The starting design is a nanobody modelled against a largely helical patch of its target, an interleukin family protein from muroid rodents. All structures and binding outcomes here are computed, and none has been measured.

Target sequence: MKAQCASRWLLGMVFVLCSVHIYSLRRCLVSVDMRLLEKSFQEIRRTLQTKDTFKNVTILSTLENLRSIKPVDVCCVTNNLLTFYRDRVFKDHQETSLEVVRRISRIANSFLHMQKTLEQCVHRQCHCSQEATNATRTIHDNYNQLEVSSAALKSLGELNIFLAWIDRNHQETSAT

Starting nanobody: EVQLVESGGGLVQAGGSLRLSCVASGIKVSNEILAWYRQPPGNERDWVATIGQDQTLAADSVKGRFTVSRDNAKNTLYLQMNSLEPEDTATYYCWDLRRLIWGQGTLVTVSS

Computed backbone of the complex, before any changes:
């Protein structure tokens, strides 16, 4: 008898499938090095945030208000925000300092890797509740209400909000 | 639809020169911020040089030896590498900083 596999086929296969589903929807990004990503952001944080003239507006506002949510919504919101940064923010910014642009591009490459990791982990099966869909739609609406380069700069400066949310919802240990 | 294709790598002796090419399609190199990166065997990718609209920036390890440029008519980014050293042995990659697209890489081997 394959003691590990046979005894786990009844409970173990069901447990593995249930664990993979739960872990895929909640813990997909545990292997991502959030410390390196946070360090990369801190290198440019002051530069981005001191240029932001719209300090009374928060593009990622609904992300701060999301409570602990079901694992399926965490996957959906994470994927939608990675797409938002990939397709809008990183392409729309108008930074002219080549050193700043290079550091932004490093962060963007990390997000591409994170998104690929998430997609492989969940087998492209992220589903959104209406509440999660509305939250991400509001982020797009906030973005669209500003001039595009200002919105991009502001969204880059708000990366601390998104990174903290990922850490809280995808990692076992809340690192600061 | 956007593609970056590197070429021009090969074997060269120390002290020699080599010019790498990165041919773009789906974008105009004149409108982009582009960079060269390199990955030495068994190591992480290291930044080499970046070209923007009006300026270039190069890593300290290659300043004075490597020059990044572009030819808008050929839609091509270049890396001219002079005074090559064995430590320059790496796979060289072209990178579009805003579109986040890598080329496939071209291998440069510098023999002593």
């Amino acid at each position: 008898m394959k003691a590990q596999c046979a005894s786990r086929w009844l409970l173990g296969m069901v447990f593995v499938l249930c664990s993979v589903h739960i872990y895929s929807l909640r813990r997909c990004l545990v292997s991502v090095d959030m410390r390196l990503l946070e360090k990369s952001f801190q290198e440019i944080r002051r530069t981005l945030q001191t240029k932001d003239t719209f300090k009374n507006v928060t593009i990622l506002s609904t992300l701060e208000n999301l409570r602990s949510i079901k694992p399926v919504d965490v996957c959906c919101v994470t994927n939608n925000l990675l797409t938002f940064y990939r397709d809008r923010v990183f392409k729309d910014h108008q930074e002219t300092s080549l050193e700043v642009v290079r550091r932004i591009s490093r962060i963007a490459n990390s997000f591409l890797h994170m998104q690929k990791t998430l997609e492989q982990c969940v087998h492209r099966q992220c589903h959104c509740s209406q509440e999660a869909t509305n939250a991400t739609r509001t982020i797009h609406d906030n973005y669209n209400q500003l001039e595009v380069s200002s919105a991009a700069l502001k969204s880059l400066g708000e990366l601390n909000i998104f990174l903290a949310w990922i850490d809280r919802n995808h990692q076992e240990t809340s690192a600061t | 639809e956007v593609q970056l294709v590197e070429s021009g790598g090969g074997l060269v002796q120390a002290g020699g020169s080599l010019r790498l090419s990165c041919v773009a399609s789906g974008i105009k190199v004149s409108n982009e911020i582009l960079a060269w990166y390199r990955q030495p065997p068994g190591n992480e990718r290291d930044w080499v040089a970046t070209i923007g609209q009006d300026q270039t920036l190069a890593a300290d390890s290659v300043k004075g030896r490597f020059t990044v440029s572009r030819d808008n008519a050929k839609n091509t980014l270049y890396l001219q590498m002079n005074s090559l050293e064995p430590e320059d042995t790496a796979t060289y990659y072209c990178w579009d900083l805003r579109r986040l697209i890598w080329g496939q890489g071209t291998l440069v081997t510098v023999s002593s």

Residues are numbered sequentially along each chain, not by an antibody scheme. In the binder's CDR3, L100 rests against target F90, A108 and L112, L97 meets target V101 and S105, and R98 hydrogen-bonds to the target's loop backbone at H93 and E95. Binder W95 and W102 hydrogen-bond to target S105 and N109, respectively. In CDR2, Q55 and L57 lie against target L98, while CDR1's I33 touches target V101 and framework W47 meets target R102.

Each design makes one or more swaps in the incumbent, the best design so far.

## Design 1: L57->I

Should I expect L57->I to leave binding intact, or change it?

Prediction: Change it, for the better. In CDR2, isoleucine touches target L98 and E99 just as leucine does, so the contacts do not explain the gain. I57 is carried forward.

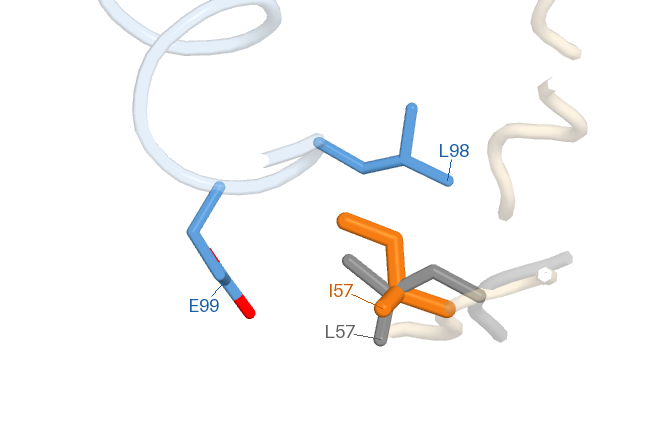
L57->I beside target L98 and E99, with the old side chain gray, the new one orange and target residues blue. Only one of the repeated predictions is pictured each time, with dashes for its possible hydrogen bonds; only those that persist from model to model count as bonds in the text.

## Design 2: G52->L

If G52->L goes into the binder, is the complex more or less stable?

Prediction: Much less stable. This CDR2 glycine only grazes target L98, and with leucine no reliable pose emerges. The added bulk may not suit the interface as it currently sits.

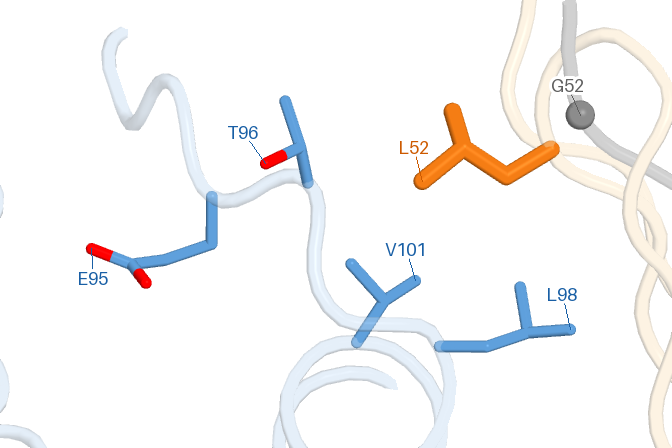
G52->L near target E95, T96, L98 and V101.

## Design 3: I57->F/R98->Y

True or false: with I57->F/R98->Y, the binder no longer binds as well as the incumbent.

Prediction: True, it binds far less well, and its placement is uncertain. Binder I57 lies against target L98 and E99, while R98 hydrogen-bonds to target H93 and E95. Tyrosine probably cannot reproduce arginine's bonds, but either swap could be responsible.

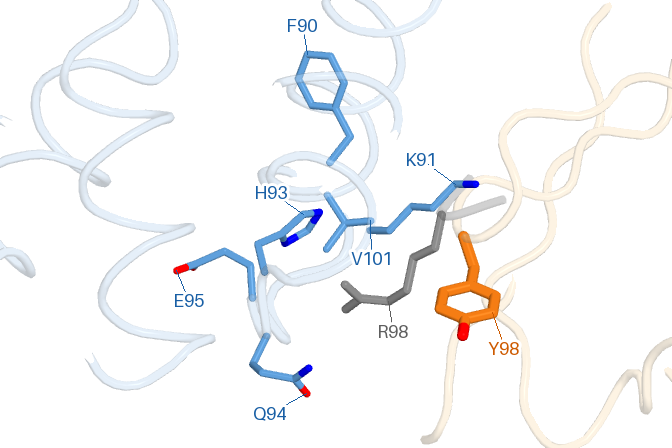
R98->Y laid onto the earlier pose, near target F90, K91, H93 and E95.

## Design 4: G52->T

Should I expect G52->T to preserve binding, or change it?

Prediction: Change it, much for the worse. Glycine's light touch on target L98 gives way to an unsettled pose. Threonine branches close to the backbone and may strain CDR2.

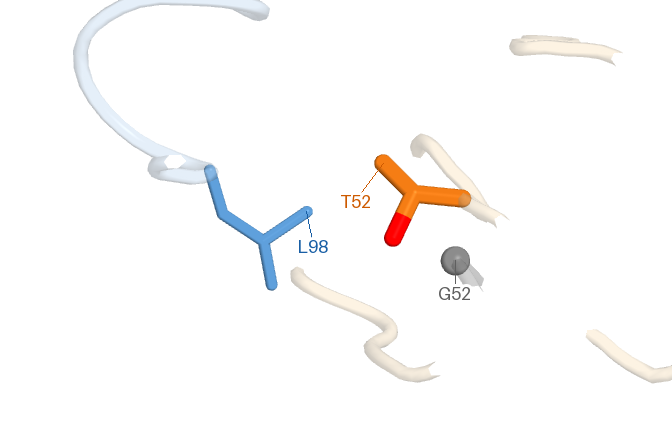
G52->T beside target L98.

## Design 5: Q55->R

With Q55->R, is the complex more or less stable?

Prediction: Less stable. Both side chains reach from CDR2 to target L98, so the contacts offer no explanation. A charge may be less welcome than a neutral amide beside that leucine.

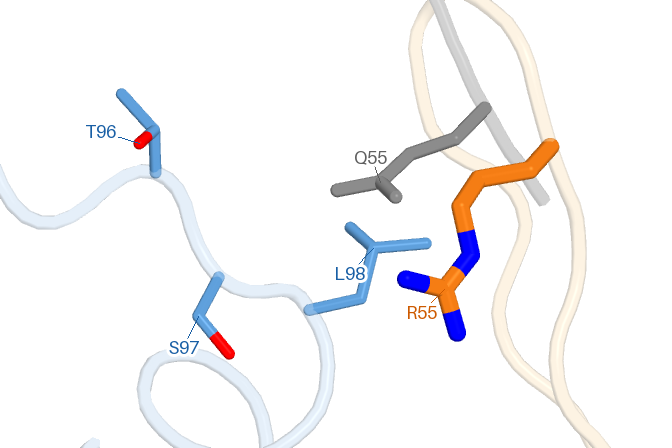
Q55->R near target T96, S97 and L98.

## Design 6: I33->W

True or false: I33->W weakens binding relative to the incumbent.

Prediction: True, by a wide margin. This CDR1 isoleucine sits against target L98 and V101, whereas the tryptophan variant cannot be placed reliably. Its ring is plausibly too large for the space.

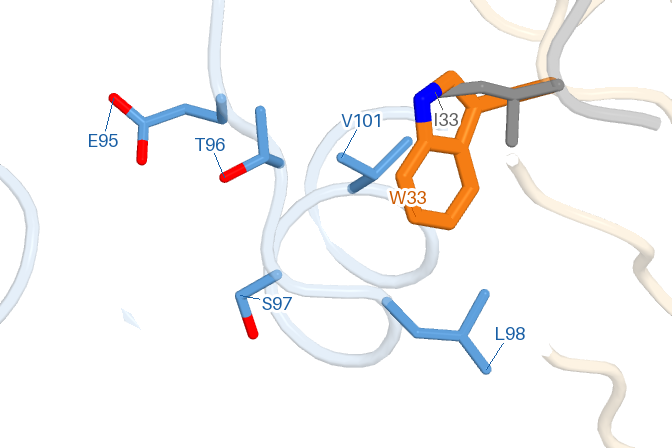
I33->W near target T96, L98 and V101.

## Design 7: Q55->R/L100->V

Should I expect Q55->R/L100->V to leave binding intact, or change it?

Prediction: Change it, greatly for the worse. Binder Q55 touches target L98, and L100 meets target F90, A108 and L112; after the swaps, no dependable pose remains. R55 is already unfavorable alone, so valine cannot take all the blame.

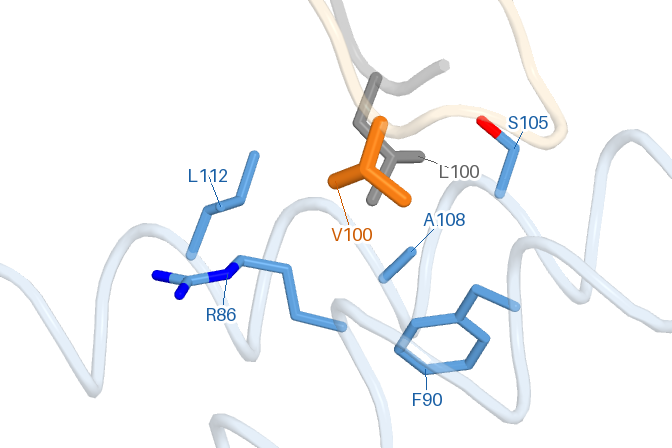
L100->V near target R86, F90, A108 and L112.

## Design 8: I33->V/L100->W

If I33->V/L100->W goes in, is the complex more or less stable?

Prediction: Far less stable, with no convincing pose. Valine shortens the side chain facing target L98 and V101, while tryptophan may crowd target F90, A108 and L112. Their effects cannot be separated.

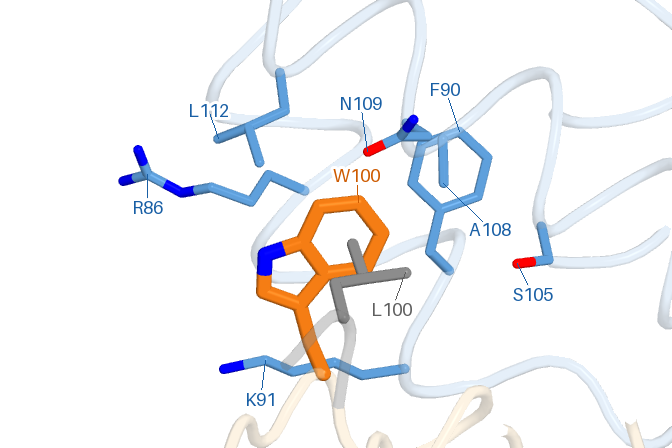
L100->W near target F90, A108, N109 and L112.

## Design 9: L100->F

True or false: with L100->F, the binder falls behind the incumbent.

Prediction: True, it binds less well. Phenylalanine keeps leucine's contacts with target F90, A108 and L112, but binder W102 loses its hydrogen bond to target N109. The larger ring may nudge that neighbor out of position.

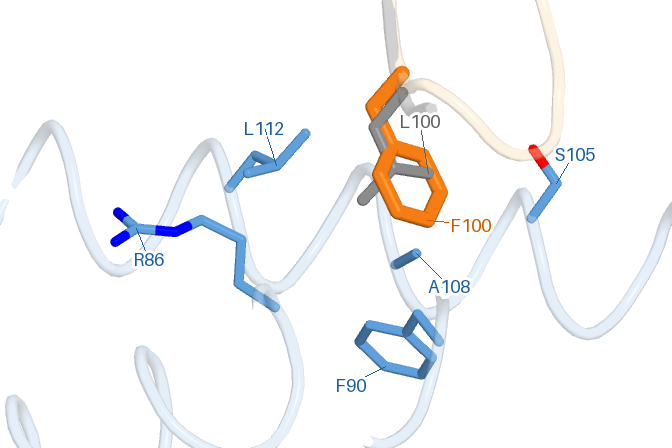
L100->F near target F90, A108 and L112.

## Design 10: G52->L/L100->V

Should I expect G52->L/L100->V to preserve binding, or change it?

Prediction: Change it, for the better. Binder L52 settles against target T96 and L98, and V100 adds target R86 to leucine's former partners. Binder W95, L97 and R98 gain contacts with target A108, I104 and K91, respectively, although R98 loses its bond to the target's E95 backbone.

L52 fares badly in design 2, which differs only at position 100. The smaller valine may let the binder seat itself in a way that accommodates L52. Both swaps enter the incumbent.

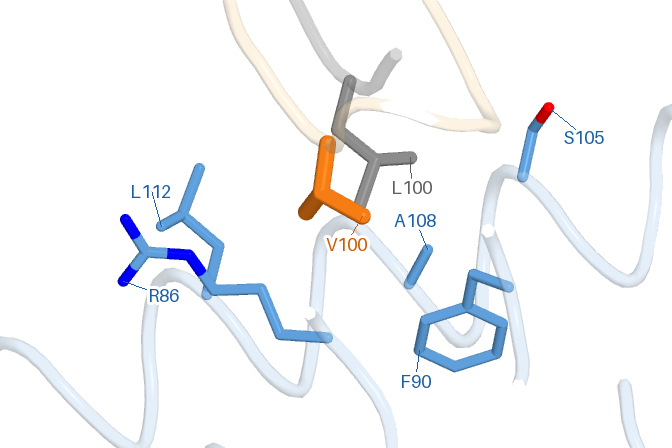
L100->V among target R86, F90, A108 and L112.

## Design 11: L97->V

Does L97->V make the complex more or less stable?

Prediction: Much less stable. This CDR3 leucine spans V101, I104 and S105 on the target helix. With valine the pose is unresolved, perhaps because the shorter side chain cannot reach that surface.

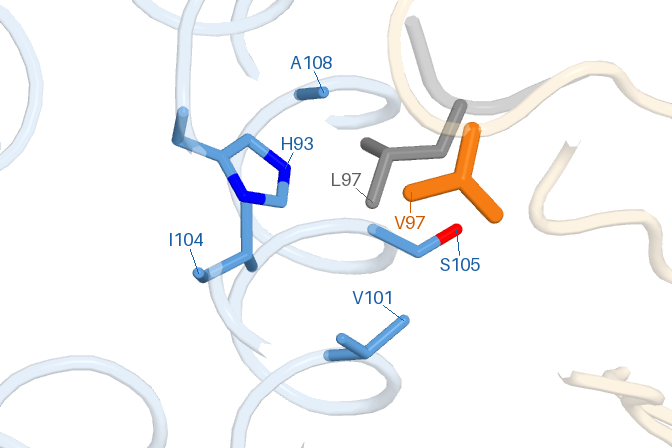
L97->V near target V101, I104 and S105.

## Design 12: I57->L

True or false: with I57->L, the binder no longer binds as well as the incumbent.

Prediction: False; it binds better now. Binder I57 at this stage touches only target L98, and leucine recovers the contact with target E99. This reverses design 1, suggesting that the preferred shape depends on the surrounding interface. L57 is kept.

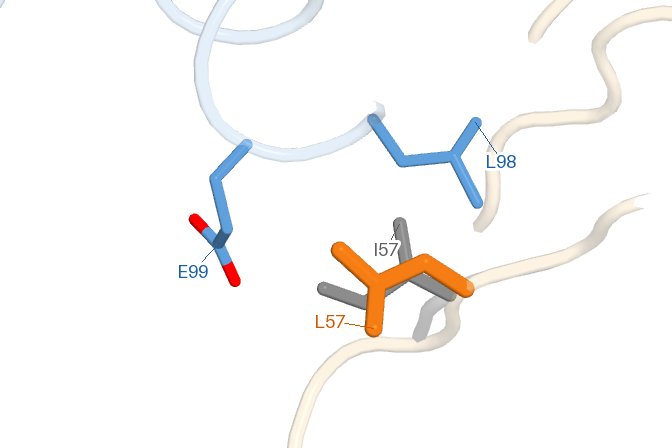
I57->L beside target L98 and E99.

## Design 13: L97->T/V100->Y

Should I expect L97->T/V100->Y to leave binding intact, or change it?

Prediction: Change it, sharply for the worse, leaving no trustworthy pose. Threonine is shorter and more polar than the leucine against target I104 and S105. Tyrosine is much bulkier than the valine against target R86, F90, A108 and L112. Either could disturb CDR3's fit.

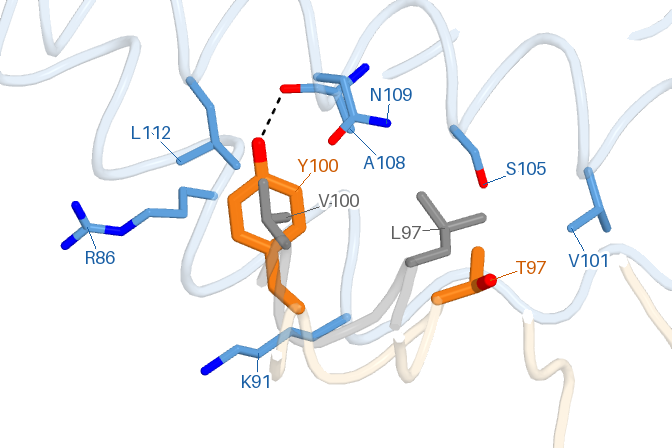
L97->T/V100->Y near target R86, V101, S105, A108 and L112.

## Design 14: Q55->R

If Q55->R goes into the present incumbent, is the complex more or less stable?

Prediction: Far less stable. Arginine keeps the contact with target L98 and adds a hydrogen bond to the target's T96 backbone, while binder R98 gains target F90. However, R98 loses its backbone bond to target K91, and binder W95 loses its packing against target S105. These CDR3 losses may outweigh the gains.

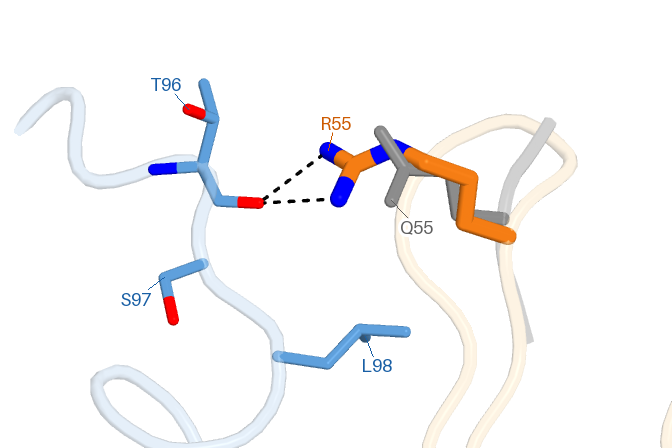
Q55->R beside target T96, S97 and L98.

## Design 15: A58->S

True or false: A58->S weakens binding relative to the incumbent.

Prediction: False; it binds about as well. Neither residue at this CDR2 position touches the target consistently, so the hydroxyl seems to add little. The incumbent keeps A58.

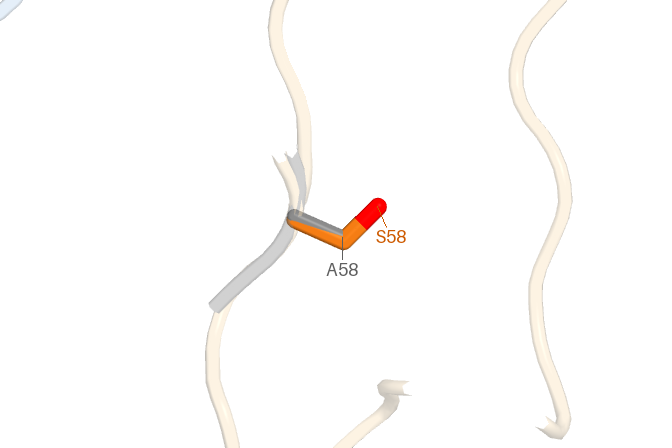
A58->S, with no target residue close enough to draw.

## Design 16: S30->E

Should I expect S30->E to leave binding intact, or change it?

Prediction: Leave it essentially intact. This CDR1 position makes no lasting target contact before or after, so the new charge apparently finds no partner. S30 stays.

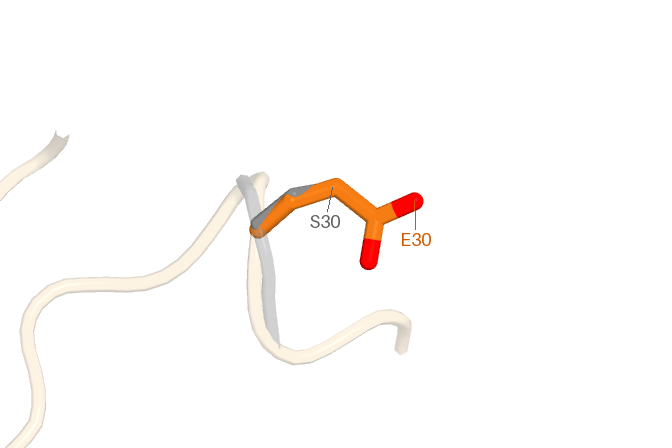
S30->E, with no target residue near enough to show.

## Design 17: R99->Q

With R99->Q, is the complex more or less stable?

Prediction: About equally stable. R99 in CDR3 lies near target K91, another positive charge, whereas neutral glutamine just brushes target R86 and K91. Any repulsion removed is probably small, and the incumbent keeps R99.

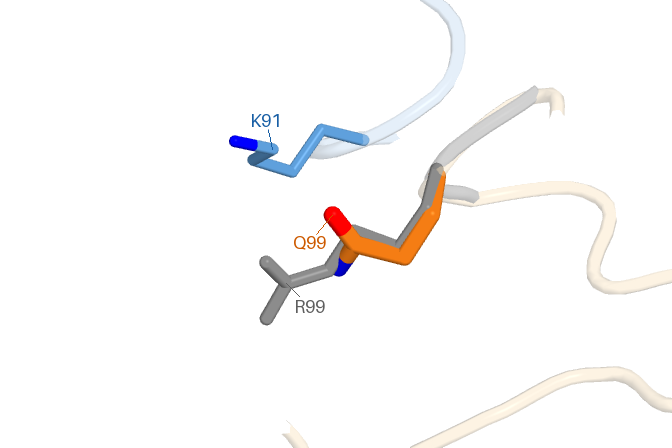
R99->Q beside target K91.

## What the target wants

The best design overall is design 12, which differs from the start by G52->L/L100->V. It is predicted to bind far better than the start, with a confidently modelled interface.

Final nanobody: EVQLVESGGGLVQAGGSLRLSCVASGIKVSNEILAWYRQPPGNERDWVATILQDQTLAADSVKGRFTVSRDNAKNTLYLQMNSLEPEDTATYYCWDLRRVIWGQGTLVTVSS

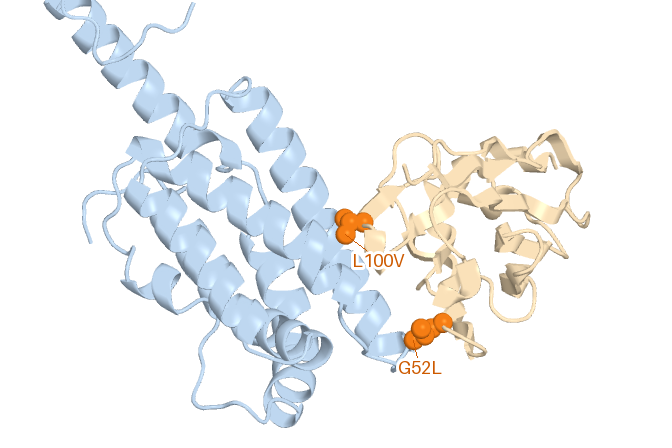
The final complex, with the target pale blue, the binder pale orange and side chains that differ from the start as orange spheres.

The predictions favor a CDR3 fitted closely to the target's helical surface, with leucine at binder position 97 against target I104 and S105, and compact valine at 100 against target R86, F90, A108 and L112. Around these sit hydrogen bonds from binder W95 to target S105, W102 to target N109, and R98 to the target backbone at K91 and H93.

Around target L98, they favor neutral Q55 and leucines at binder positions 52 and 57, with L52 helpful only in the company of V100. Binder I33 and W47 cover target V101 and R102.

They disfavor aromatic side chains at binder position 100, tryptophan at 33, shorter side chains at 97, arginine at 55, and enlarging 52 while L100 remains. The swaps tried at 30, 58 and 99 matter little. Above all, the predictions favor aliphatic side chains sized to fit together while preserving the hydrogen bonds in and beside CDR3.